The target is a bacterial NADPH-dependent oxidoreductase.

Target sequence: MTKIGIITGSTRPGRNSLQVAQWVKNIADKRGDAEYEIVDLKDYNLPMYAEPVAAVLSQDYQTPEAIPWSQKIAELDGYVFICPEYNRSVTSALKNAIDYLYVEWNNKAAGIVSYGSTGGVRGAEALRVILWELQVPTVRTHPAMSLFTDFVNMSEFKPADIHEGSVTTLLDQVNAWTNAFEPLRTQ

Starting binder sequence: HDDEEFERTLSNYIAYIAELIEMLAELAEEAEEDGDEEDEEMIEWVLEELEDELDDAAEFLEEAEEANQ

Modelled complex:
């Protein structure tokens, strides 16, 4: 069974990415086409990246926390990133987690669900470029949640009804691409 | 600043997407020959989306190159 990870993109107290991830998982679990798992970045306790050798060159991780992180990312066939926008870009926590690994990401499709005061679109575009470097193609549909209209008090997630259709389309795309790429992952 | 590195990343991505398109086209032919209509239809749909991604990335690169003139 295809395994798709819904990755939370923030770890700070008061973060919204877990609510958004759970909402995506609730939609996804109705589909019956893959196993959908929330991968909560906070659970991995990744220290600031300081490996002596770049991840593109070696998977001999010296940071103990990188080992379970590498194993989780490697076992997943595709991803949905929940991408908050911090300072016009991805969060430091998400970038840090991405930077630990290289080959574990390769040849796997991803979708992006972003949020922020303007929908998090600048964070999402920064994430796309990061994922391109990792050979992770991203699907076109991009649900973008506004902190002002899809949340109450910028802390209780209440997405507008239109977004469920966008997430459904994104999941159609991620699932199809993930299955089409299966021969690339078994090599 | 790092405009040359961005263009290199984007060029590499374009080449990668083109490679994916070639591999999936071969898989679609195999699915057709095997009579697996469901897999063939899925792969062909993904090919259309990758071709759109290739076109978008190529346009983005062209715009980035023009901005550096």

All structures and effects on binding described here come from computation, and none has been measured.

## Variant 1: L24Y and D56E

Together, L24Y and D56E probably leave the binder holding the target far less tightly than the starting design, which remains the parent. On the binder's first helix, Leu24 lies against the target's Ala180 and Phe181. Tyrosine keeps the Phe181 contact and hydrogen-bonds to the backbone of Ala180. On the second helix, lengthening Asp56 to glutamate moves its salt bridge from the target's Arg140 to Arg128.

The second helix gains contacts with the target's Trp132 and Trp177, but the first helix's Tyr13 and Tyr16 lose the target's Pro137, and its Leu27 loses Pro183. The larger ring may be levering that helix away, though either substitution could be responsible.

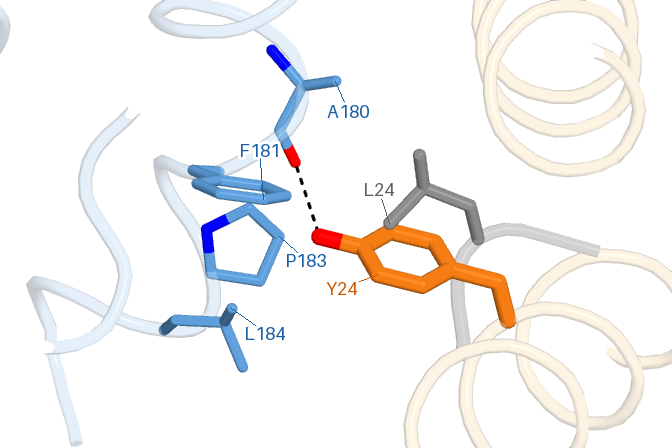
L24Y beside the target's Ala180, Phe181, Pro183 and Leu184, with the old side chain gray, the new one orange and target residues blue. Only one of the repeated predictions is pictured each time, with dashes for its possible hydrogen bonds; only those that persist from model to model count as bonds in the text.

## Variant 2: L50I and D52L

For L50I with D52L, the model expects binding to fall sharply, so neither is kept. Isoleucine at binder position 50 meets the same target rings as leucine, Trp177 and Phe181. The binder's Asp52 only grazes the target's Arg140, whereas Leu52 rests against it.

These contacts do not explain the loss. Isoleucine branches close to the backbone and may suit the helix less well, and removing a negative charge near an arginine may also be costly.

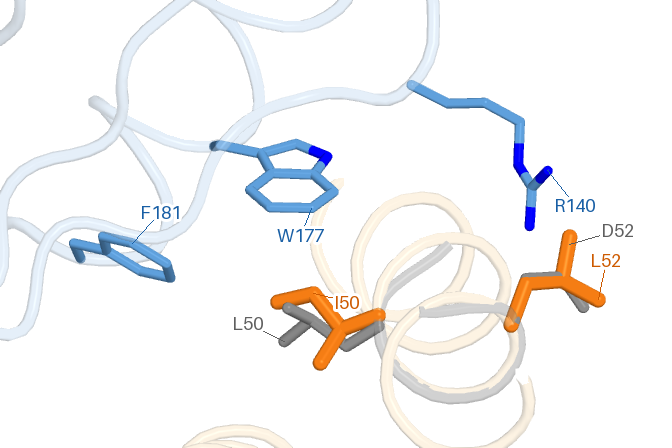
L50I and D52L with the target's Arg140, Trp177 and Phe181.

## Variant 3: L10Y and E49M

The prediction for L10Y with E49M is a large setback, and the parent stands. In the parent, binder Leu10 sits against the target's Trp132, while binder Glu49 lies along the target's Trp177 and hydrogen-bonds to it. The variant cannot be placed reliably on the target, so its contacts are unknown. Tyrosine may be too bulky beside Trp132, and methionine gives up the carboxylate, but the two effects cannot be separated.

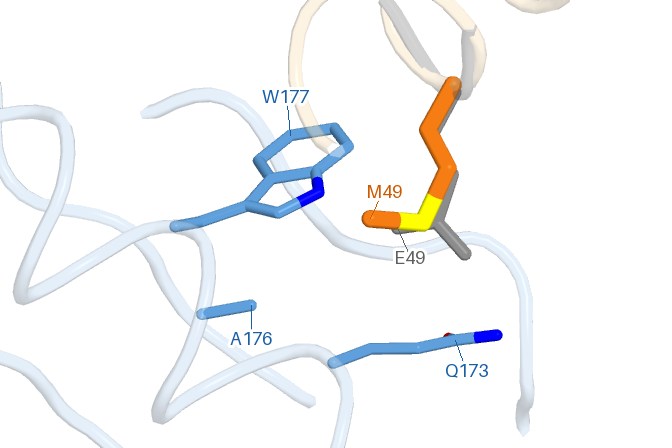
E49M near the target's Gln173, Ala176 and Trp177.

## Variant 4: Y13T and E49T

With Y13T and E49T, predicted binding heads steeply downward, and both are dropped. The binder's Tyr13 hydrogen-bonds to the target's Trp132 and fits its ring against both Trp132 and Pro137. Threonine is probably too short to bridge them, and at binder position 49 it also offers less reach toward the target's Trp177. This is inference from the parent, since the variant yields no trustworthy complex.

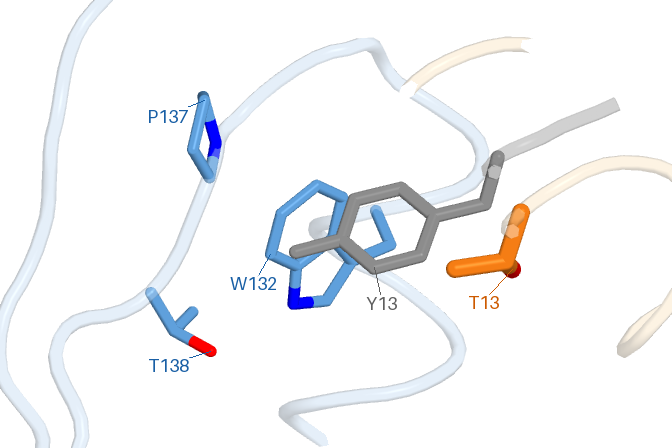
Y13T with the target's Trp132, Pro137 and Thr138.

## Variant 5: T9Q and L20F

The T9Q and L20F pair severely compromises predicted affinity and is discarded. The parent's Thr9 hydrogen-bonds to the target's Glu133, and its Leu20 contacts the target's Phe181. Again, the model finds no convincing arrangement for the variant. Glutamine can still donate a hydrogen bond, so I lean toward crowding by phenylalanine in the middle of the first helix, although neither change is tested alone.

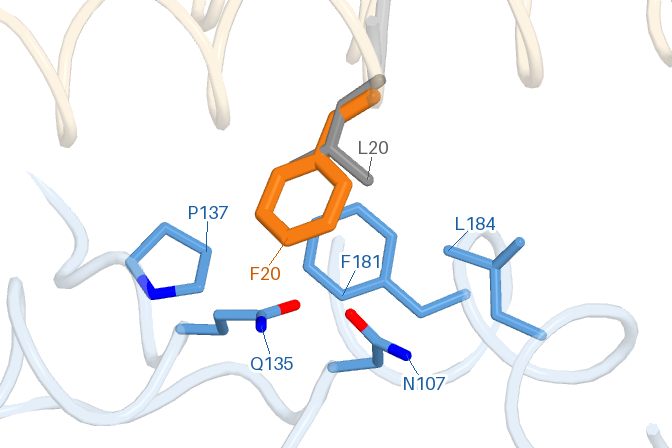
L20F among the target's Asn107, Gln135, Pro137, Phe181 and Leu184.

## Variant 6: L50F and E53K

Most likely, L50F and E53K leave the binder much more weakly bound, and the parent is unchanged. Binder Leu50 already meets the target's Trp177 and Phe181, where there may be little room for another ring. Binder Glu53 forms a salt bridge with the target's Arg128, and lysine would bring a like charge to that arginine. Either could do harm, and the variant's placement is too uncertain to show which.

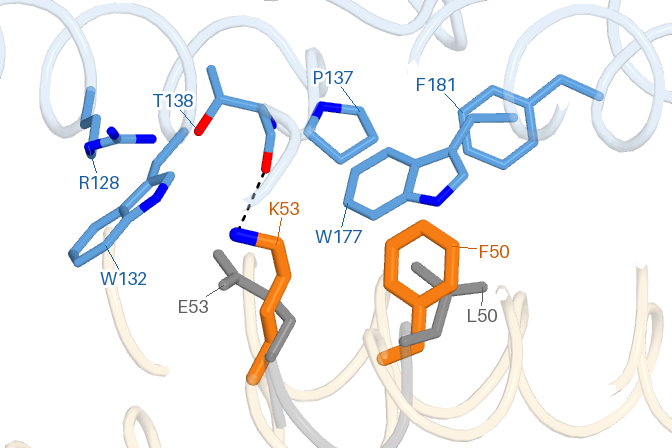
L50F and E53K with the target's Arg128, Trp132, Trp177 and Phe181.

## Variant 7: L27F and E49F

For L27F with E49F, the model expects binding to hold, and the parent is retained. Binder Leu27 touches the target's Pro183, and phenylalanine extends that contact to Leu184. Binder Phe49 stays against the target's Trp177 without glutamate's hydrogen bond. Elsewhere, the binder's Phe6 gains contact with the target's Trp132, its Tyr13 loses the hydrogen bond to that residue, and its Tyr16 loses the target's Pro137.

Gains and losses may cancel here. The hydrogen bond from position 49 appears dispensable, so its loss alone is unlikely to explain variants 3 and 4.

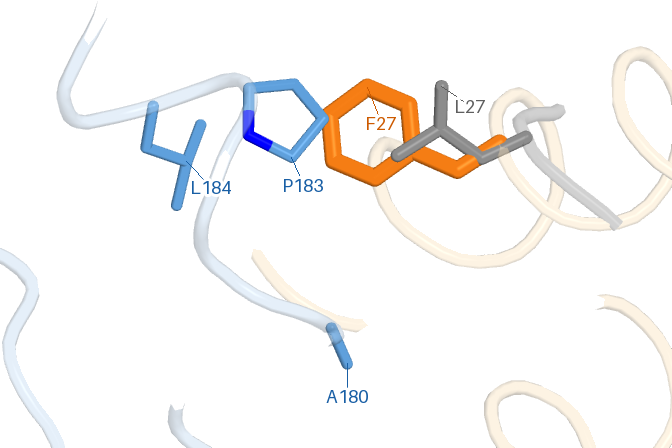
L27F beside the target's Ala180, Pro183 and Leu184.

## Variant 8: T9I and I43F

T9I with I43F comes out as a predicted improvement, and this variant becomes the parent. Binder position 9 trades its hydrogen bond to the target's Glu133 for nonpolar contact with Val129. The binder's Arg8 now forms a salt bridge with Glu133, although its Glu5 also comes near that like charge. On the second helix, Ile43 has no consistent partner, whereas Phe43 reaches the target's Ala180. The binder's Met42 and Trp45 lose contact with the target's Ala176 and Asp172, respectively.

Both substitutions cover hydrophobic target surface, which plausibly accounts for the gain, but their shares are unknown.

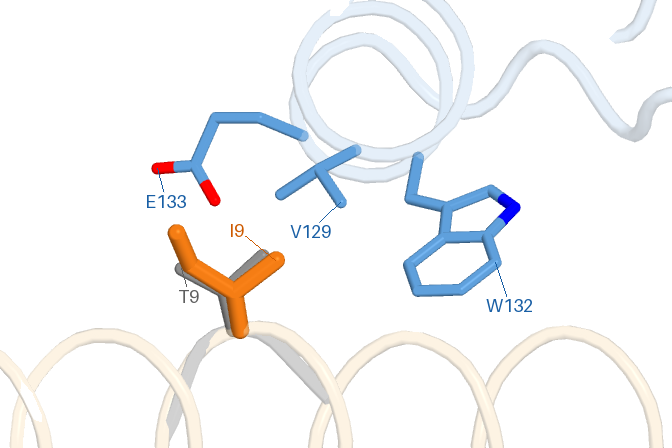
T9I with the target's Val129, Trp132 and Glu133.

## Variant 9: Y16F and D39K

With Y16F and D39K, predicted binding moves in neither direction, so the parent stays. The binder's Tyr16 hydrogen-bonds to the target's Asn107 and to the backbone of Gln135. Phenylalanine loses those bonds but lies against Asn107, Gln135 and Pro137, and binder Phe6 picks up the target's Trp132. Binder position 39 has no lasting target contact with either charge. The ring at position 16 seems to matter more than its hydroxyl, perhaps because hydrogen bonds to the target merely replace bonds to water.

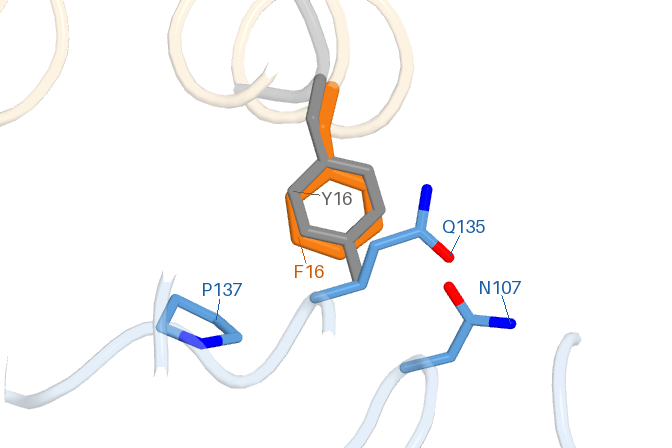
Y16F with the target's Asn107, Gln135 and Pro137.

## Variant 10: L27F and M42L

Combining L27F and M42L boosts predicted affinity, and both are carried forward. Binder Phe27 again covers the target's Leu184 as well as Pro183. Binder Leu42 keeps methionine's contacts with the target's Asn179 and Ala180 and recovers Ala176. A compact, less flexible leucine may suit the shallow surface formed by these alanines.

L27F was part of a neutral pair in variant 7, with a different partner and parent. Either E49F masked a benefit there, or the gain here depends on Leu42 or the new background.

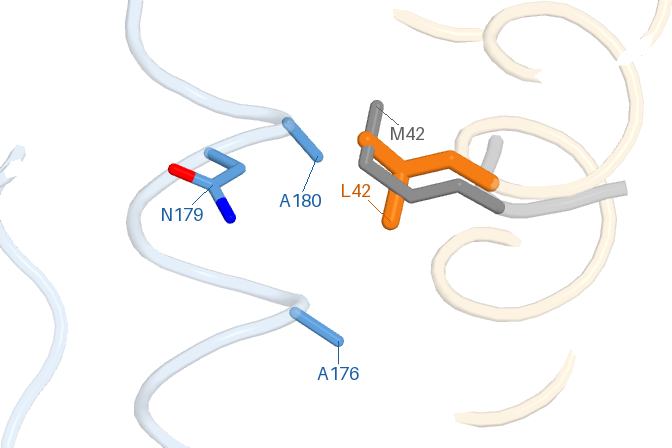
M42L against the target's Ala176, Asn179 and Ala180.

## Variant 11: M23A and Q69S

M23A and Q69S probably leave the binder attached about as tightly as before, and are not adopted. Binder Met23 lies against the target's Leu184, which alanine hardly reaches. Position 69, at the binder's C-terminus, makes no regular contact as glutamine or serine. The methionine contact thus appears to contribute little, possibly because binder Phe27 also covers Leu184.

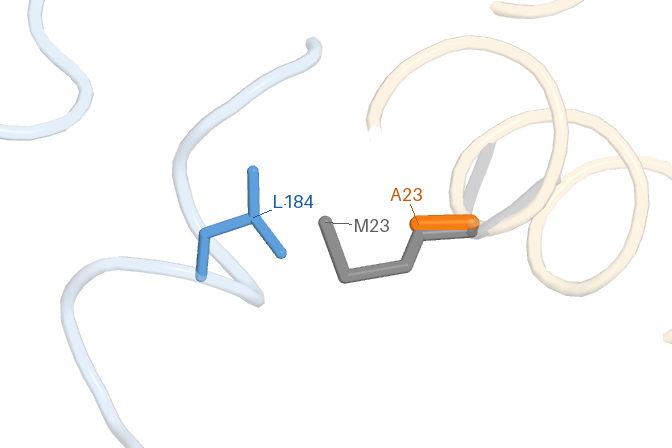
M23A beside the target's Leu184.

## Variant 12: L10Y and L24W

For L10Y with L24W, the model expects a steep fall in binding, and the parent is kept. The leucines at binder positions 10 and 24 contact the target's Trp132 and Phe181, respectively. With the larger rings, no dependable binding geometry emerges. Each position has now received a bulky aromatic in two strongly unfavorable variants. That suggests tight space at both, though every test includes a second substitution.

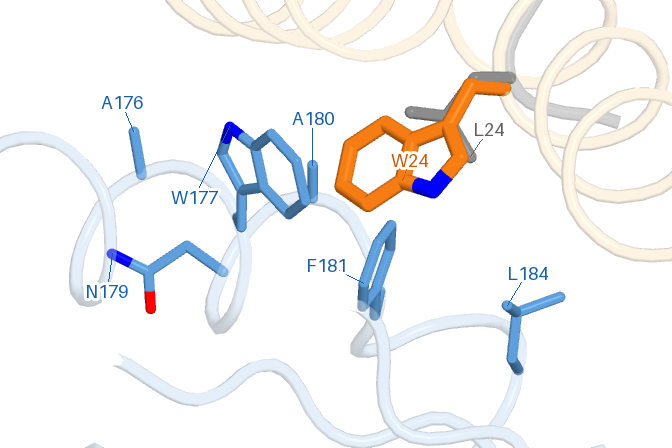
L24W, with the variant laid onto the parent's pose, near the target's Trp177, Ala180, Phe181 and Leu184.

## Variant 13: L10I and E49Q

L10I with E49Q amounts to a neutral change in the prediction, and neither is taken up. Binder Ile10 makes only glancing contact with the target's Trp132, and binder Ile9 loses a contact it makes with that ring in the current parent. Binder Gln49 preserves both the packing and the hydrogen bond with the target's Trp177, while binder Asp52 moves against the target's Arg140.

Position 49 therefore seems not to need a charge. Position 10 tolerates looser contact, which fits the idea that tyrosine's difficulty there is bulk.

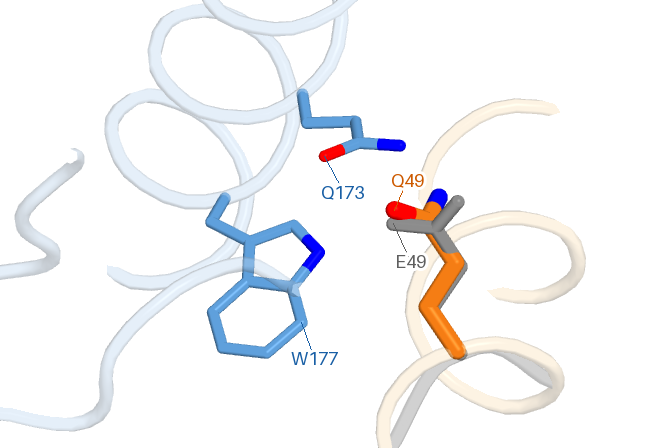
E49Q with the target's Gln173 and Trp177.

## Variant 14: F6Y and F60R

With F6Y and F60R, predicted binding moves upward, giving a new parent. Binder Phe6 contacts the target's Val129 and Trp132, and tyrosine retains only Val129. Binder Phe60 rests against Trp132, and arginine keeps that contact while adding a salt bridge to the target's Glu125.

Arginine suits a tryptophan with an acidic neighbor, because its long chain and flat charged tip can lie along the ring while pairing with the carboxylate. That may outweigh its closeness to the target's positive Arg128. It is the more evident explanation, but a contribution from F6Y cannot be excluded.

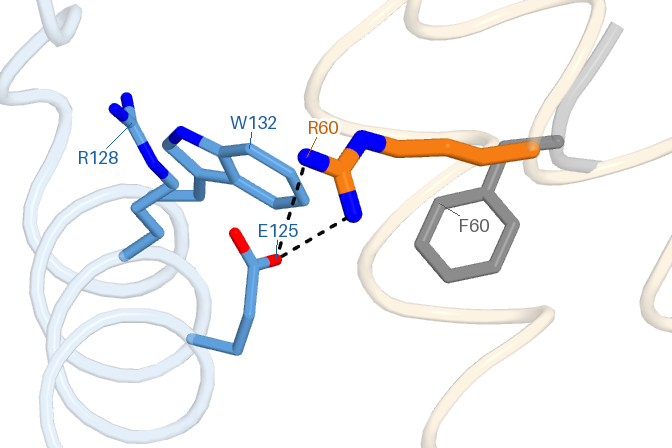
F60R with the target's Glu125, Arg128 and Trp132.

## Variant 15: F27M and L50S

The F27M and L50S pair compromises predicted affinity and is set aside. Binder Met27 keeps the target's Pro183 but gives up Leu184. Binder Ser50 scarcely reaches the target's Trp177 and loses Phe181, as does binder Leu24. Binder Glu5 no longer sits near the target's Glu133, but any relief is evidently insufficient.

Both substitutions uncover hydrophobic surface, the likely cause of the loss. Isoleucine, phenylalanine and serine at position 50 have all appeared in weaker pairs, which suggests that leucine's particular shape matters.

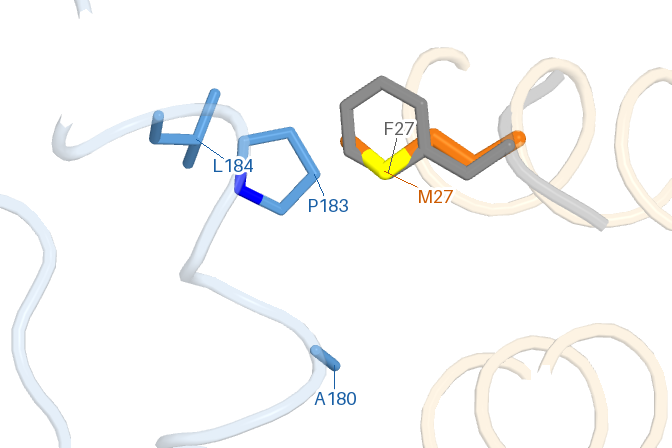
F27M beside the target's Ala180, Pro183 and Leu184.

## Variant 16: I17L and A18E

In all likelihood, I17L and A18E leave binding about as tight as the parent's, so they are not kept. Binder position 17 only brushes the target's Pro137 with either side chain, and position 18 has no stable target partner. The salt bridge from binder Asp56 to the target's Arg140 disappears, for no obvious reason and at no apparent net cost.

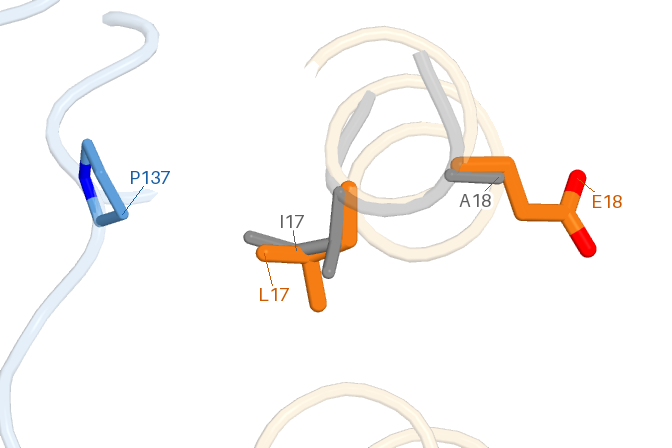
I17L and A18E near the target's Pro137.

## Variant 17: Y16F and E48S

For Y16F with E48S, the model expects binding to hold steady, and the parent stands. Binder Phe16 again gives up the hydrogen bonds to the target's Asn107 and Gln135 while touching both residues and Pro137. Binder position 48 engages the target consistently as neither glutamate nor serine, so this is a fairly clean sign that the hydroxyl is optional.

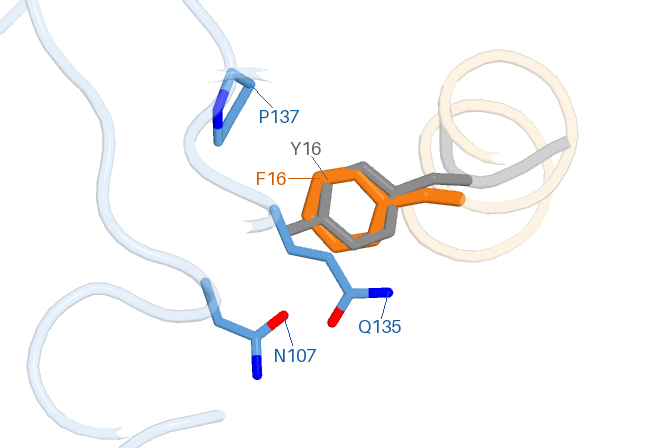
Y16F against the target's Asn107, Gln135 and Pro137.

## Variant 18: Y16F and E22A

Y16F with E22A is predicted to be a neutral change and is not adopted. Binder Phe16 makes the same exchange of hydrogen bonds for ring contact with the target's Asn107, Gln135 and Pro137. Binder position 22 has no persistent contact before or after, and binder Glu5 moves away from the target's Glu133 without evident benefit. Y16F has now been tolerated with three different partners.

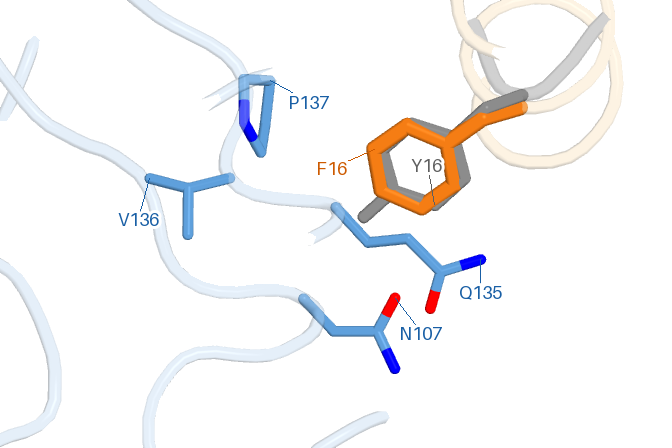
Y16F with the target's Asn107, Gln135, Val136 and Pro137.

## The best design and what the target favors

The best design is variant 14, which carries F6Y, T9I, L27F, M42L, I43F and F60R. It is predicted to bind far better than the starting design, with a confidently modelled interface.

Final binder sequence: HDDEEYERILSNYIAYIAELIEMLAEFAEEAEEDGDEEDEELFEWVLEELEDELDDAAERLEEAEEANQ

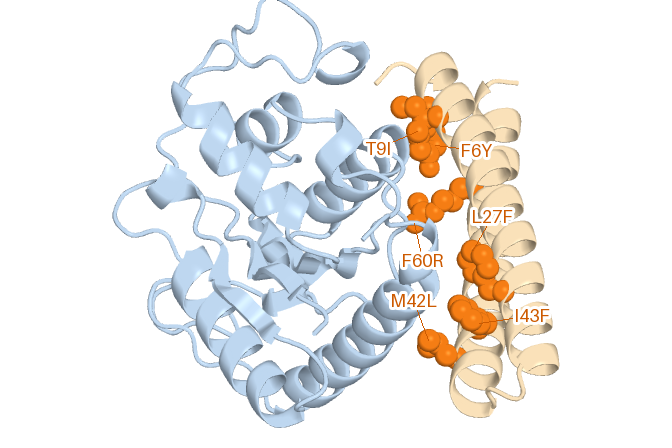
The whole final complex, with the target pale blue, the binder pale orange and side chains that differ from the start as orange spheres.

The predictions favor two helices covering a largely hydrophobic surface, running from the target's Val129 and Trp132 through Pro137 to Trp177, Phe181 and Leu184. At its center, they favor keeping binder leucines 10, 20, 24 and 50, with isoleucine tolerated at 10, and Tyr13 bridging the target's Trp132 and Pro137. Binder position 16 takes either tyrosine or phenylalanine. Position 49 accepts glutamate, glutamine or phenylalanine against the target's Trp177, while methionine and threonine appear only in unfavorable pairs.

The predicted gains come around this core, always from paired substitutions. Binder Ile9 covers the target's Val129, Phe27 covers Pro183 and Leu184, and Leu42 and Phe43 cover the patch around Ala180. Binder Arg60, introduced with Tyr6, combines contact with the target's Trp132 and a salt bridge to Glu125.

The predictions argue against larger rings at the central leucines, small polar residues at binder positions 13 and 50, and probably a positive charge at 53 facing the target's Arg128. Changes at binder positions with no regular target contact, such as 18, 22, 39, 48 and 69, show no predicted benefit.